# Reshaping a nanobody against a ubiquinol-cytochrome c chaperone domain

Our target was a ubiquinol-cytochrome c chaperone domain-containing protein from Alphaproteobacteria. The site was a largely helical surface edged by loops, mixing acidic, basic and hydrophobic side chains. The binder was a nanobody of 122 residues.

Target sequence: MVFERLFKGRNTKHAAAALYDSVVQQARRPELYTLLGVPDTIDGRFDVLVLHVHLILRRLRGDGASMTGFAQALFDALFFDMDRTLRAMGVGDMSVGKRVKDMIRAYYGRAAAYDAALQVDDDALLLDALGRNVFAGAPGPDGGVGLARYVRRSVDAIAAHSSSDILAGGVRFPDLLPMGDGV

Starting nanobody: QVQLQESGGGLVQAGGSLRLSCAASGSTLSGYSMGWYRQAPGKEREFVATIGWFGSTYYADSVKGRFTISRDNAKNTVYLQMNSLKPEDTAVYYCAVGEGNSLRRPSDAAYWGQGTQVTVSS

Predicted starting complex, target first:
């Protein structure tokens, strides 16, 4: 049992990295930008990536302490990627740590807004949170409704996965293609 | 706390240019978005431009193509280059910072500068 926990910790890190990579691929889907109105900018891409990672972290808190190591590994993968991005943009070694700490603080603020919005069925809070944290205050012609619907469908899809599915990196997000054309 | 100091306002003829600066001090702003608002007499304060964490820029439709926001990371300073100025651009210009990646709504701003007057004559 003790040795299994130690080896499980190494497997947990690998599984979280694999899940993170698949989440990055989902957040790069062009439909988020062309259909759902996410700004196609470096900031918009990171904002929607943070949203996806948060939905998984939210699900993992619901599983209690058994998933804490996996959730921590997923959180770490996100902020390691932010660190690398800042360095690639030329942020100096002395400054990057401070910027990442500021971004972690900003993450907790938006995470709280998303969590509050997802506790209620009415979308007013969710549209406000997405407007502030993804759309930069300028949602597309649908006012952000398409993205809000995708977020709710993603919460449901993530909730339907067992803990073993998530540990294997097998979380699937909803299709981004228009649903109910002509409905 | 964050303190914001605008400079660069003044009187200019239509078609002219001005460059506004906003220096931020107090604490680091790397986790904040920065931006510009303006308020003409008798009107609500309106969004002009914002720049995000990674340098993405957003503009009000009324200034797009004429105004350029930029950021000097080393000086913790935001600039607004205003070209092809029109009398309708006459306003007090406010620098703002906010915690989200958006300053397009006044309610998203956490800190405001004192403002600098821009007057565009015919």
């Amino acid at each position: 049992m003790v040795f299994e926990r130690l080896f499980k910790g190494r497997n947990t890190k690998h599984a979280a990295a694999a899940l993170y990579d698949s989440v990055v691929q989902q957040a790069r889907r062009p439909e988020l930008y062309t259909l759902l109105g996410v700004p196609d900018t470096i900031d918009g891409r990171f904002d929607v990536l943070v949203l996806h990672v948060h939905l998984i972290l939210r699900r993992l808190r619901g599983d209690g302490a058994s998933m804490t190591g996996f959730a921590q590994a997923l959180f770490d993968a996100l902020f390691f990627d932010m660190d690398r991005t800042l360095r690639a943009m030329g942020v100096g070694d002395m400054s990057v740590g401070k910027r990442v700490k500021d971004m972690i603080r900003a993450y907790y603020g938006r995470a709280a807004a998303y969590d509050a919005a997802l506790q209620v069925d009415d979308d007013a809070l969710l549209l406000d949170a997405l407007g502030r944290n993804v759309f930069a205050g300028a949602p597309g012609p649908d006012g952000g409704v398409g993205l809000a619907r995708y977020v709710r469908r993603s919460v449901d899809a993530i909730a339907a996965h067992s803990s073993s599915d998530i540990l294997a990196g097998g979380v699937r997000f909803p299709d981004l293609l228009p649903m109910g054309d002509g409905v | 706390q964050v303190q914001l100091q605008e400079s660069g306002g003044g009187l200019v003829q239509a078609g002219g240019s001005l460059r506004l600066s906003c220096a931020a001090s107090g604490s680091t702003l790397s986790g904040y978005s920065m931006g510009w608002y303006r308020q003409a007499p008798g009107k609500e304060r309106e969004f002009v431009a914002t720049i995000g964490w990674f340098g993405s820029t957003y503009y009000a439709d009324s200034v797009k193509g004429r105004f350029t926001i930029s950021r000097d990371n080393a000086k913790n300073t935001v600039y607004l280059q205003m070209n092809s100025l029109k009398p309708e651009d006459t306003a007090v210009y406010y620098c703002a910072v906010g915690e989200g990646n958006s300053l397009r709504r006044p309610s998203d701003a956490a800190y405001w500068g004192q403002g600098t007057q821009v007057t565009v004559s015919s």

Every structure here was computed, and every change in binding reflects a model's rating of the predicted interface, with nothing measured. Numbering runs sequentially along each chain, without an antibody numbering scheme.

At the outset, the binder's CDR2 loop placed W53 and F54 against a hydrophobic patch and wrapped around target D43. CDR1 reached target K98, R99 and D102, while CDR3 lay near target D47, R132 and the loop around A136. A script chose the mutations, making each design from the current lead, initially this starting sequence.

## S102R

The binder bearing S102R was predicted to perform about like the current lead. In CDR3, the serine had hydrogen-bonded to the backbone of target A136 and G137. Arginine instead bonded to the backbone of target V134 and formed a salt bridge with D47, while binder D108 lost its packing against target R132. Gains and losses may have cancelled, and the lead stayed as it was.

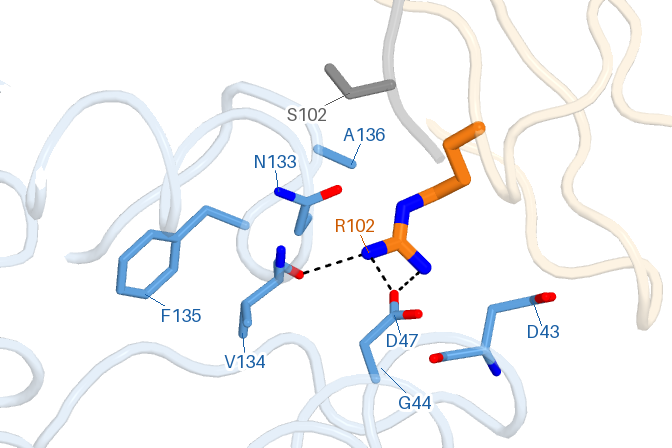
S102R near target D47, V134 and A136, with the old side chain gray, the new one orange and target residues blue. Here and below, any dashes link polar atoms that lie close in one sampled model; the text follows the consensus of the predictions, so the two can differ.

## F54L+S56K+D108S

For predicted binding, F54L+S56K+D108S was strongly detrimental, and no reliable pose emerged. Binder F54 had nestled among target I42, F46, L86 and M103, S56 had hydrogen-bonded to target T41 and D43, and D108 had rested on target R132. Lysine might seem a natural partner for D43, but it could be too long to replace a close serine contact. The mutations could not be judged separately.

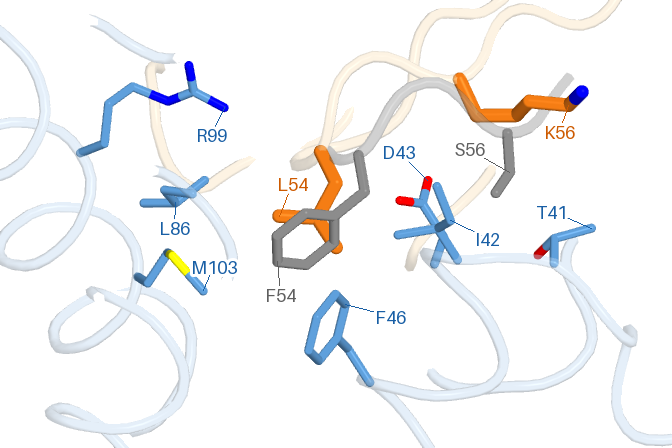
F54L and S56K beside target T41, D43, F46 and L86.

## T28V+S56G+Y58F

The computed verdict on T28V+S56G+Y58F was sharply reduced binding, with no convincing placement on the target. Each mutation removed a hydroxyl. Binder T28, in CDR1, had simply leaned on target K98, but S56 and Y58 had both hydrogen-bonded to target T41. Stripping those polar anchors from CDR2 was a plausible cause.

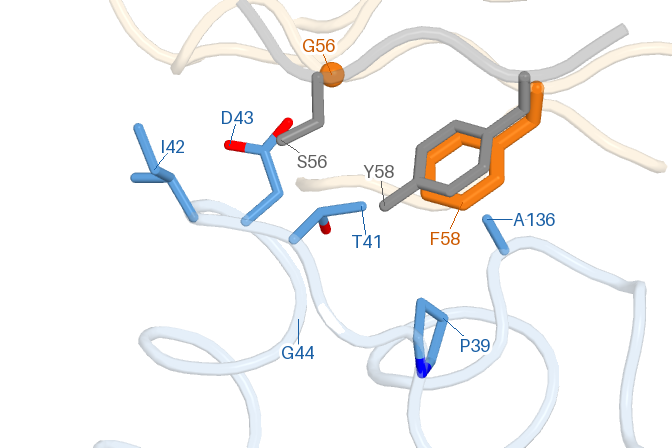
S56G and Y58F near target P39, T41 and D43.

## G52T+S56P+S102D

G52T+S56P+S102D came out as a large predicted loss, without a settled pose. Threonine added bulk where binder G52 had just grazed target D43. Proline removed both the hydroxyl and the backbone NH at binder 56, and aspartate put a charge where S102 had bonded to the target's backbone. Any of these could have contributed.

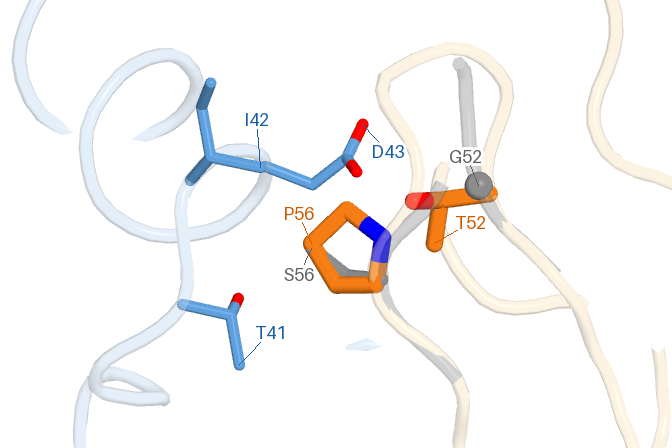
S56P and G52T, laid onto the earlier pose, beside target T41, I42 and D43.

## E99I

The sequence containing E99I was predicted to bind more tightly, and it became the current lead. Both side chains at this CDR3 position only brushed target A106, so direct contact did not explain the gain. Elsewhere, binder W53 acquired a backbone hydrogen bond to target R99, and binder R105 replaced S102 in bonding to the backbone of target G137. The effect may have been indirect, through the way the loops sat.

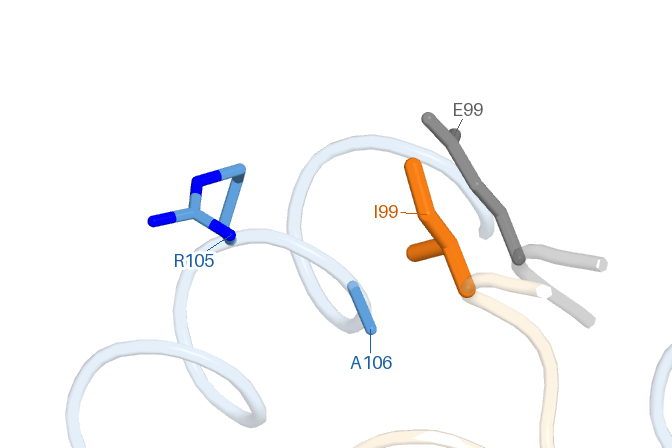
E99I near target R105 and A106.

## G52K+F54K+S56T

The binder bearing G52K+F54K+S56T fell far below the current lead in the prediction, and its position was uncertain. Lysines replaced a glycine close to target D43 and R99 and the phenylalanine in the hydrophobic patch, where burying a charge would be costly. Threonine kept a hydroxyl at binder 56 but added a branch beside target D43.

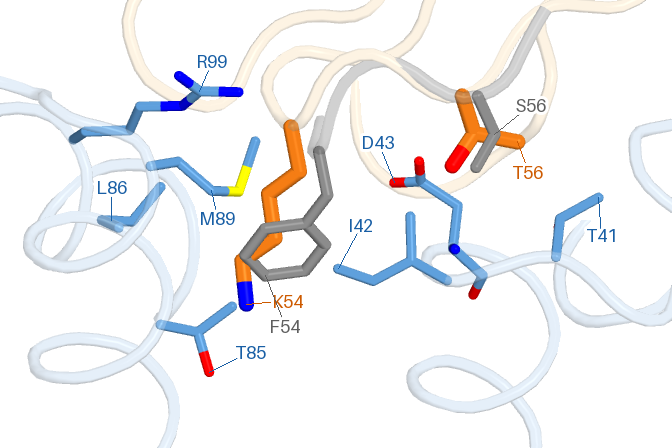
F54K and S56T, laid onto the earlier pose, near target D43, L86 and M89.

## G31Y+G52H+S56V

For modelled binding, G31Y+G52H+S56V was very harmful, leaving no dependable complex. Binder G31 had lain just within reach of target R99, D102 and M103, and G52 near target D43. Rings may not have fitted where glycines had been, and valine could not reproduce the serine's side-chain hydrogen bond to target D43.

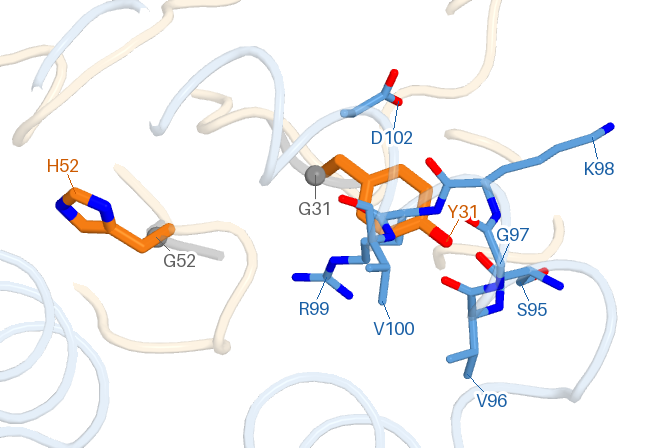
G31Y and G52H, laid onto the earlier pose, near target K98, R99 and D102.

## W53I+F54I+S56R

The verdict on W53I+F54I+S56R was much weaker predicted binding, with no credible pose. The binder's aromatic pair had covered target F46, M103 and their neighbours while its backbone held D43. Isoleucines kept the hydrophobic character, but branching next to the backbone may have distorted the turn. Arginine also displaced the small serine beside target D43, so the cause remained open.

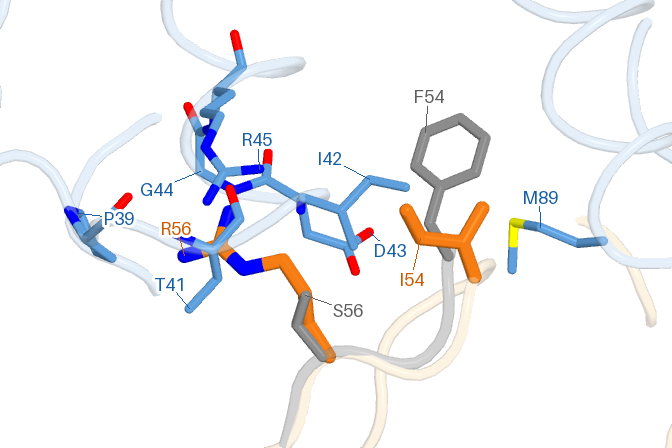
F54I and S56R, laid onto the earlier pose, near target T41, D43 and M89.

## T28S+W53Y+F54L

T28S+W53Y+F54L brought a large predicted gain and became the current lead. Where binder T28 had only pressed against target K98, serine hydrogen-bonded to K98 and D102. Tyrosine at binder 53 kept the packing on target F46 and M103 and added hydrogen bonds to D47 and R110, suggesting that a ring tipped with a hydroxyl suited this border between greasy and charged surfaces.

Leucine at binder 54 gave up target T85, L86 and M89 but reached M82, keeping its backbone bond to D43. No mutation could take sole credit, though F54L was evidently compatible with a good model, which turned suspicion toward its earlier companions, S56K and D108S.

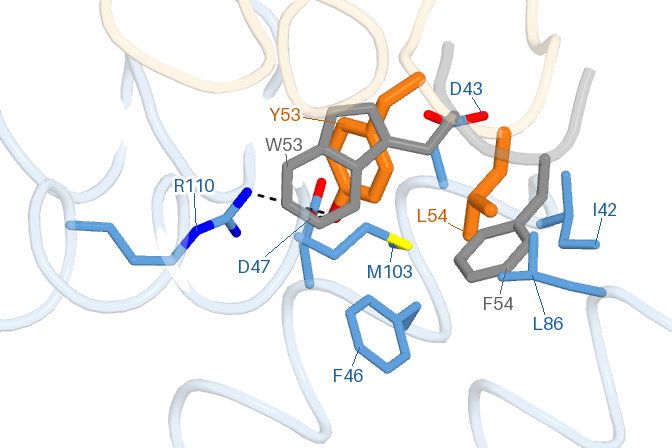
F54L and W53Y among target D43, F46, D47, M103 and R110.

## G98T+I99S+R105P

The sequence containing G98T+I99S+R105P was expected to bind more tightly, and it took over as the current lead. Locally, these CDR3 changes looked unpromising. Binder T98 only skimmed target R132, A136 and G137, S99 gave up the isoleucine's packing on target R132, and proline abolished the salt bridge from binder R105 to target D128.

The pose shifted, however, and brought in the nanobody's framework. Binder Y37 hydrogen-bonded to the backbone of target G137, and F47 settled on target A138 and P139. That new footing probably outweighed the losses.

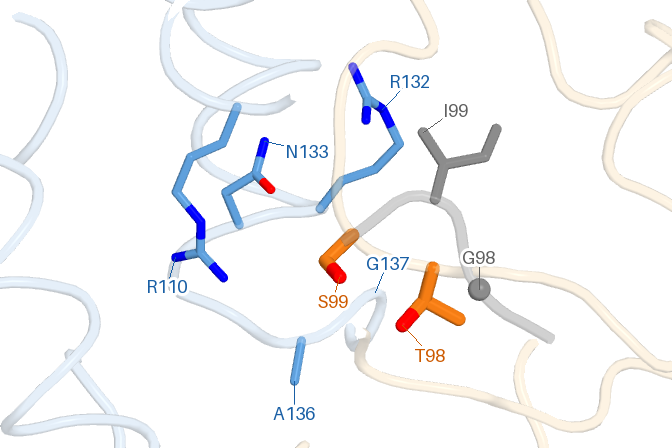
I99S and G98T near target R110, R132, N133, A136 and G137.

## L103Y

The binder bearing L103Y was predicted to underperform the current lead by a wide margin, with no trustworthy pose. This CDR3 leucine had made only glancing contact with target A116 and L125, so lost contacts hardly explained the result. The larger, more polar tyrosine may have crowded the site or changed the loop's shape.

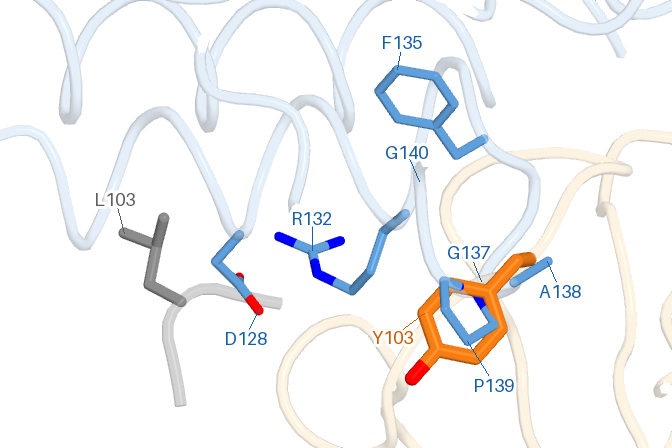
L103Y, laid onto the earlier pose, near target D128, R132 and F135.

## L54Q+S56T+N101R

For predicted binding, L54Q+S56T+N101R was severely detrimental, and the model could not place the binder with confidence. Glutamine brought a polar amide to the hydrophobic patch, and threonine again altered the serine at target D43. Arginine replaced binder N101, which had lain against target G109, bonded backbone to backbone. Each was a possible mismatch, but none was isolated.

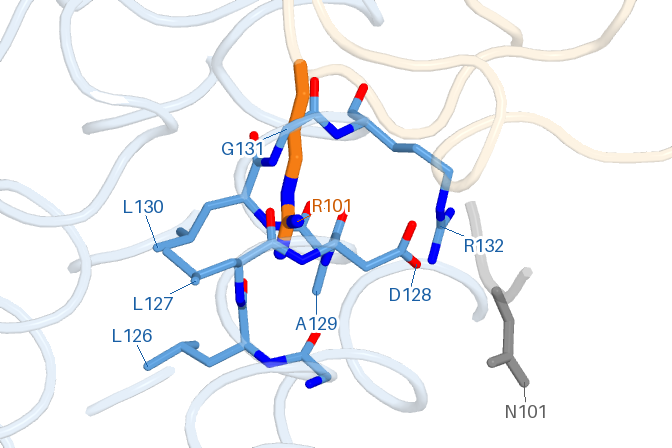
N101R, laid onto the earlier pose, near target L125, D128 and R132.

## S99E

The computed verdict on S99E was reduced binding. Serine had lightly touched target R110, R132 and N133. Glutamate stayed on the fringe, forming no salt bridge despite the nearby arginines, while binder L54 slipped from target L86 and M103 toward M89. Glutamate had now trailed both isoleucine and serine here, perhaps because it carried a charge without finding a partner.

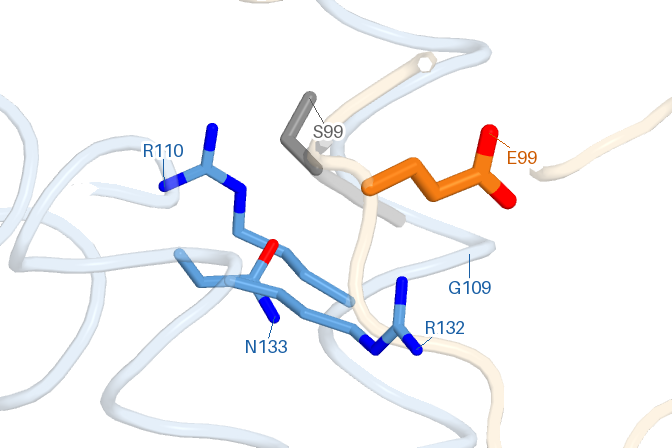
S99E near target G109, R110, R132 and N133.

## Y53W+L54F+T98L

Y53W+L54F+T98L registered as a large predicted loss. The restored CDR2 aromatics still packed broadly, with tryptophan reaching target V50, M82 and A106 and phenylalanine regaining T85 and M89. But binder 53 lost its backbone bond to target R99, leucine at binder 98 pressed on target G137, and framework F47 came off target P139. More hydrophobic bulk may have worsened the overall seating.

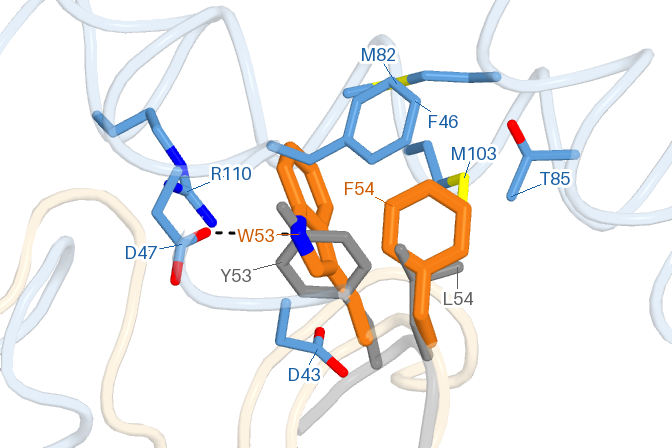
L54F and Y53W among target D43, F46, D47, M82 and M103.

## Y32I+T98K+N101V

The sequence containing Y32I+T98K+N101V was predicted to bind more loosely. Lysine at binder 98 did find hydrogen bonds to the backbone of target G131 and F135. However, isoleucine in CDR1 lost the tyrosine's firm contact with target A106, and valine lost the backbone bond to target G109. Binder Y37 and F47 also let go of the target loop, which may have cost more than the lysine supplied.

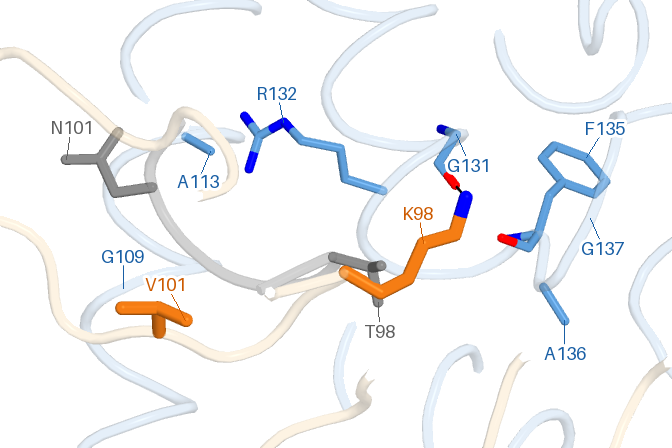
T98K and N101V near target G109, G131, F135 and A136.

## G100A+S102N+L103I

The binder bearing G100A+S102N+L103I underperformed the current lead in the model. Binder G100 had made backbone hydrogen bonds to target R132 and N133, whereas alanine kept only the N133 bond and packed on R132. Asparagine lost the serine's contact with that arginine. Isoleucine sat more firmly on target A116, apparently too little compensation for disturbing this closely fitted stretch of CDR3.

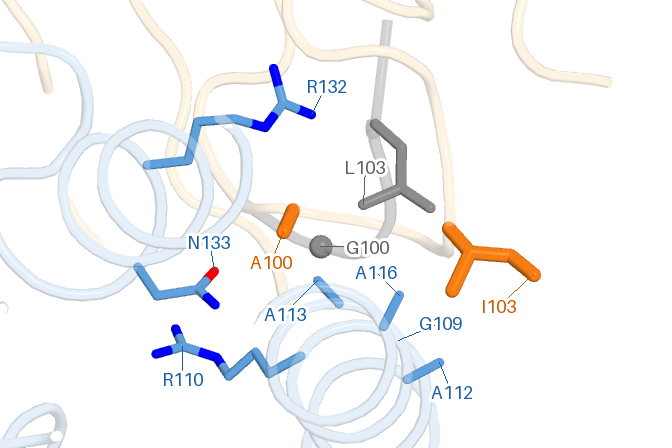
G100A and L103I near target A116, R132 and N133.

## T98G

For predicted binding, T98G was strongly detrimental. The threonine had made only faint contact with the target, and glycine made no steady contact. Yet the pose shifted, and binder Y37 and F47 lost their hold on target G137, A138 and P139, despite new hydrogen bonds to target R110 elsewhere. This lone reversal suggested that T98 supported the framework's footing, perhaps by steadying the base of CDR3.

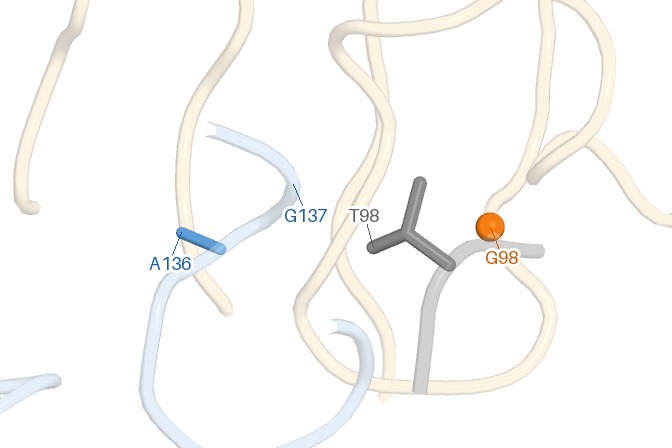
T98G beside target A136 and G137.

## Y32I+Y53R+S99L

The verdict on Y32I+Y53R+S99L was greatly reduced predicted binding, with no well-defined pose. The design removed the binder rings resting on target A106 and M103 and put leucine near the polar target residues R110, R132 and N133. Arginine at binder 53 could in principle have paired with target D47, but might have been a poor substitute for the ring's packing.

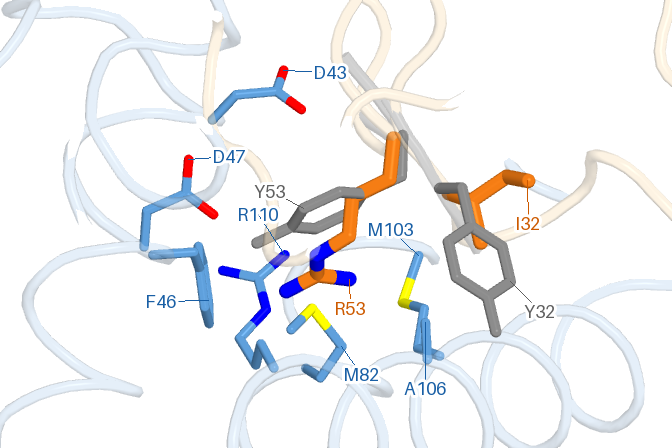
Y53R and Y32I, laid onto the earlier pose, near target D47, M103 and A106.

## What this target wants from a binder

The best design came from carrying forward E99I, then T28S+W53Y+F54L, then G98T+I99S+R105P. It was predicted to bind far better than the start, with a confidently modelled interface.

Final sequence: QVQLQESGGGLVQAGGSLRLSCAASGSSLSGYSMGWYRQAPGKEREFVATIGYLGSTYYADSVKGRFTISRDNAKNTVYLQMNSLKPEDTAVYYCAVTSGNSLRPPSDAAYWGQGTQVTVSS

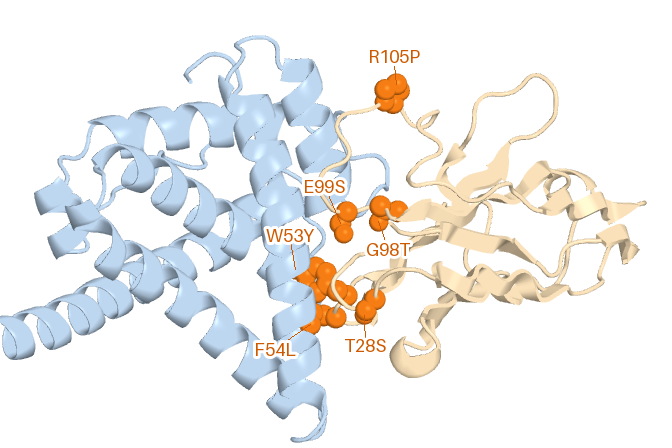
The final complex, with the target pale blue, the binder pale orange and side chains that differ from the start as orange spheres.

The predictions favored a CDR2 turn whose backbone gripped target D43. Within it, they favored tyrosine at binder 53, bonding to target D47, and leucine at 54, against target I42, F46, M82, L86 and M103. Binder S56 bonded to target D43 and Y58 to T41. Every design that replaced S56 lost its pose, although each carried other mutations too.

Around that core, the favored binder had serines at 28 and 30 for target D102 and a ring at 32 for target A106. Small residues at binder 100 to 102 lay close to target G109, R132 and N133. Threonine at binder 98 appeared to let framework Y37 and F47 hold the target loop from G137 to P139, while glycine, leucine and lysine there each accompanied a loss of those contacts, in whole or part.

The predictions argued against glutamate at binder 99, glycine at 98 and tyrosine at 103. Less directly, they discouraged bulk at 52 and polar or charged side chains at 54. Overall, they favored close backbone contacts and well-placed hydroxyls around a hydrophobic anchor over added bulk or extra salt bridges.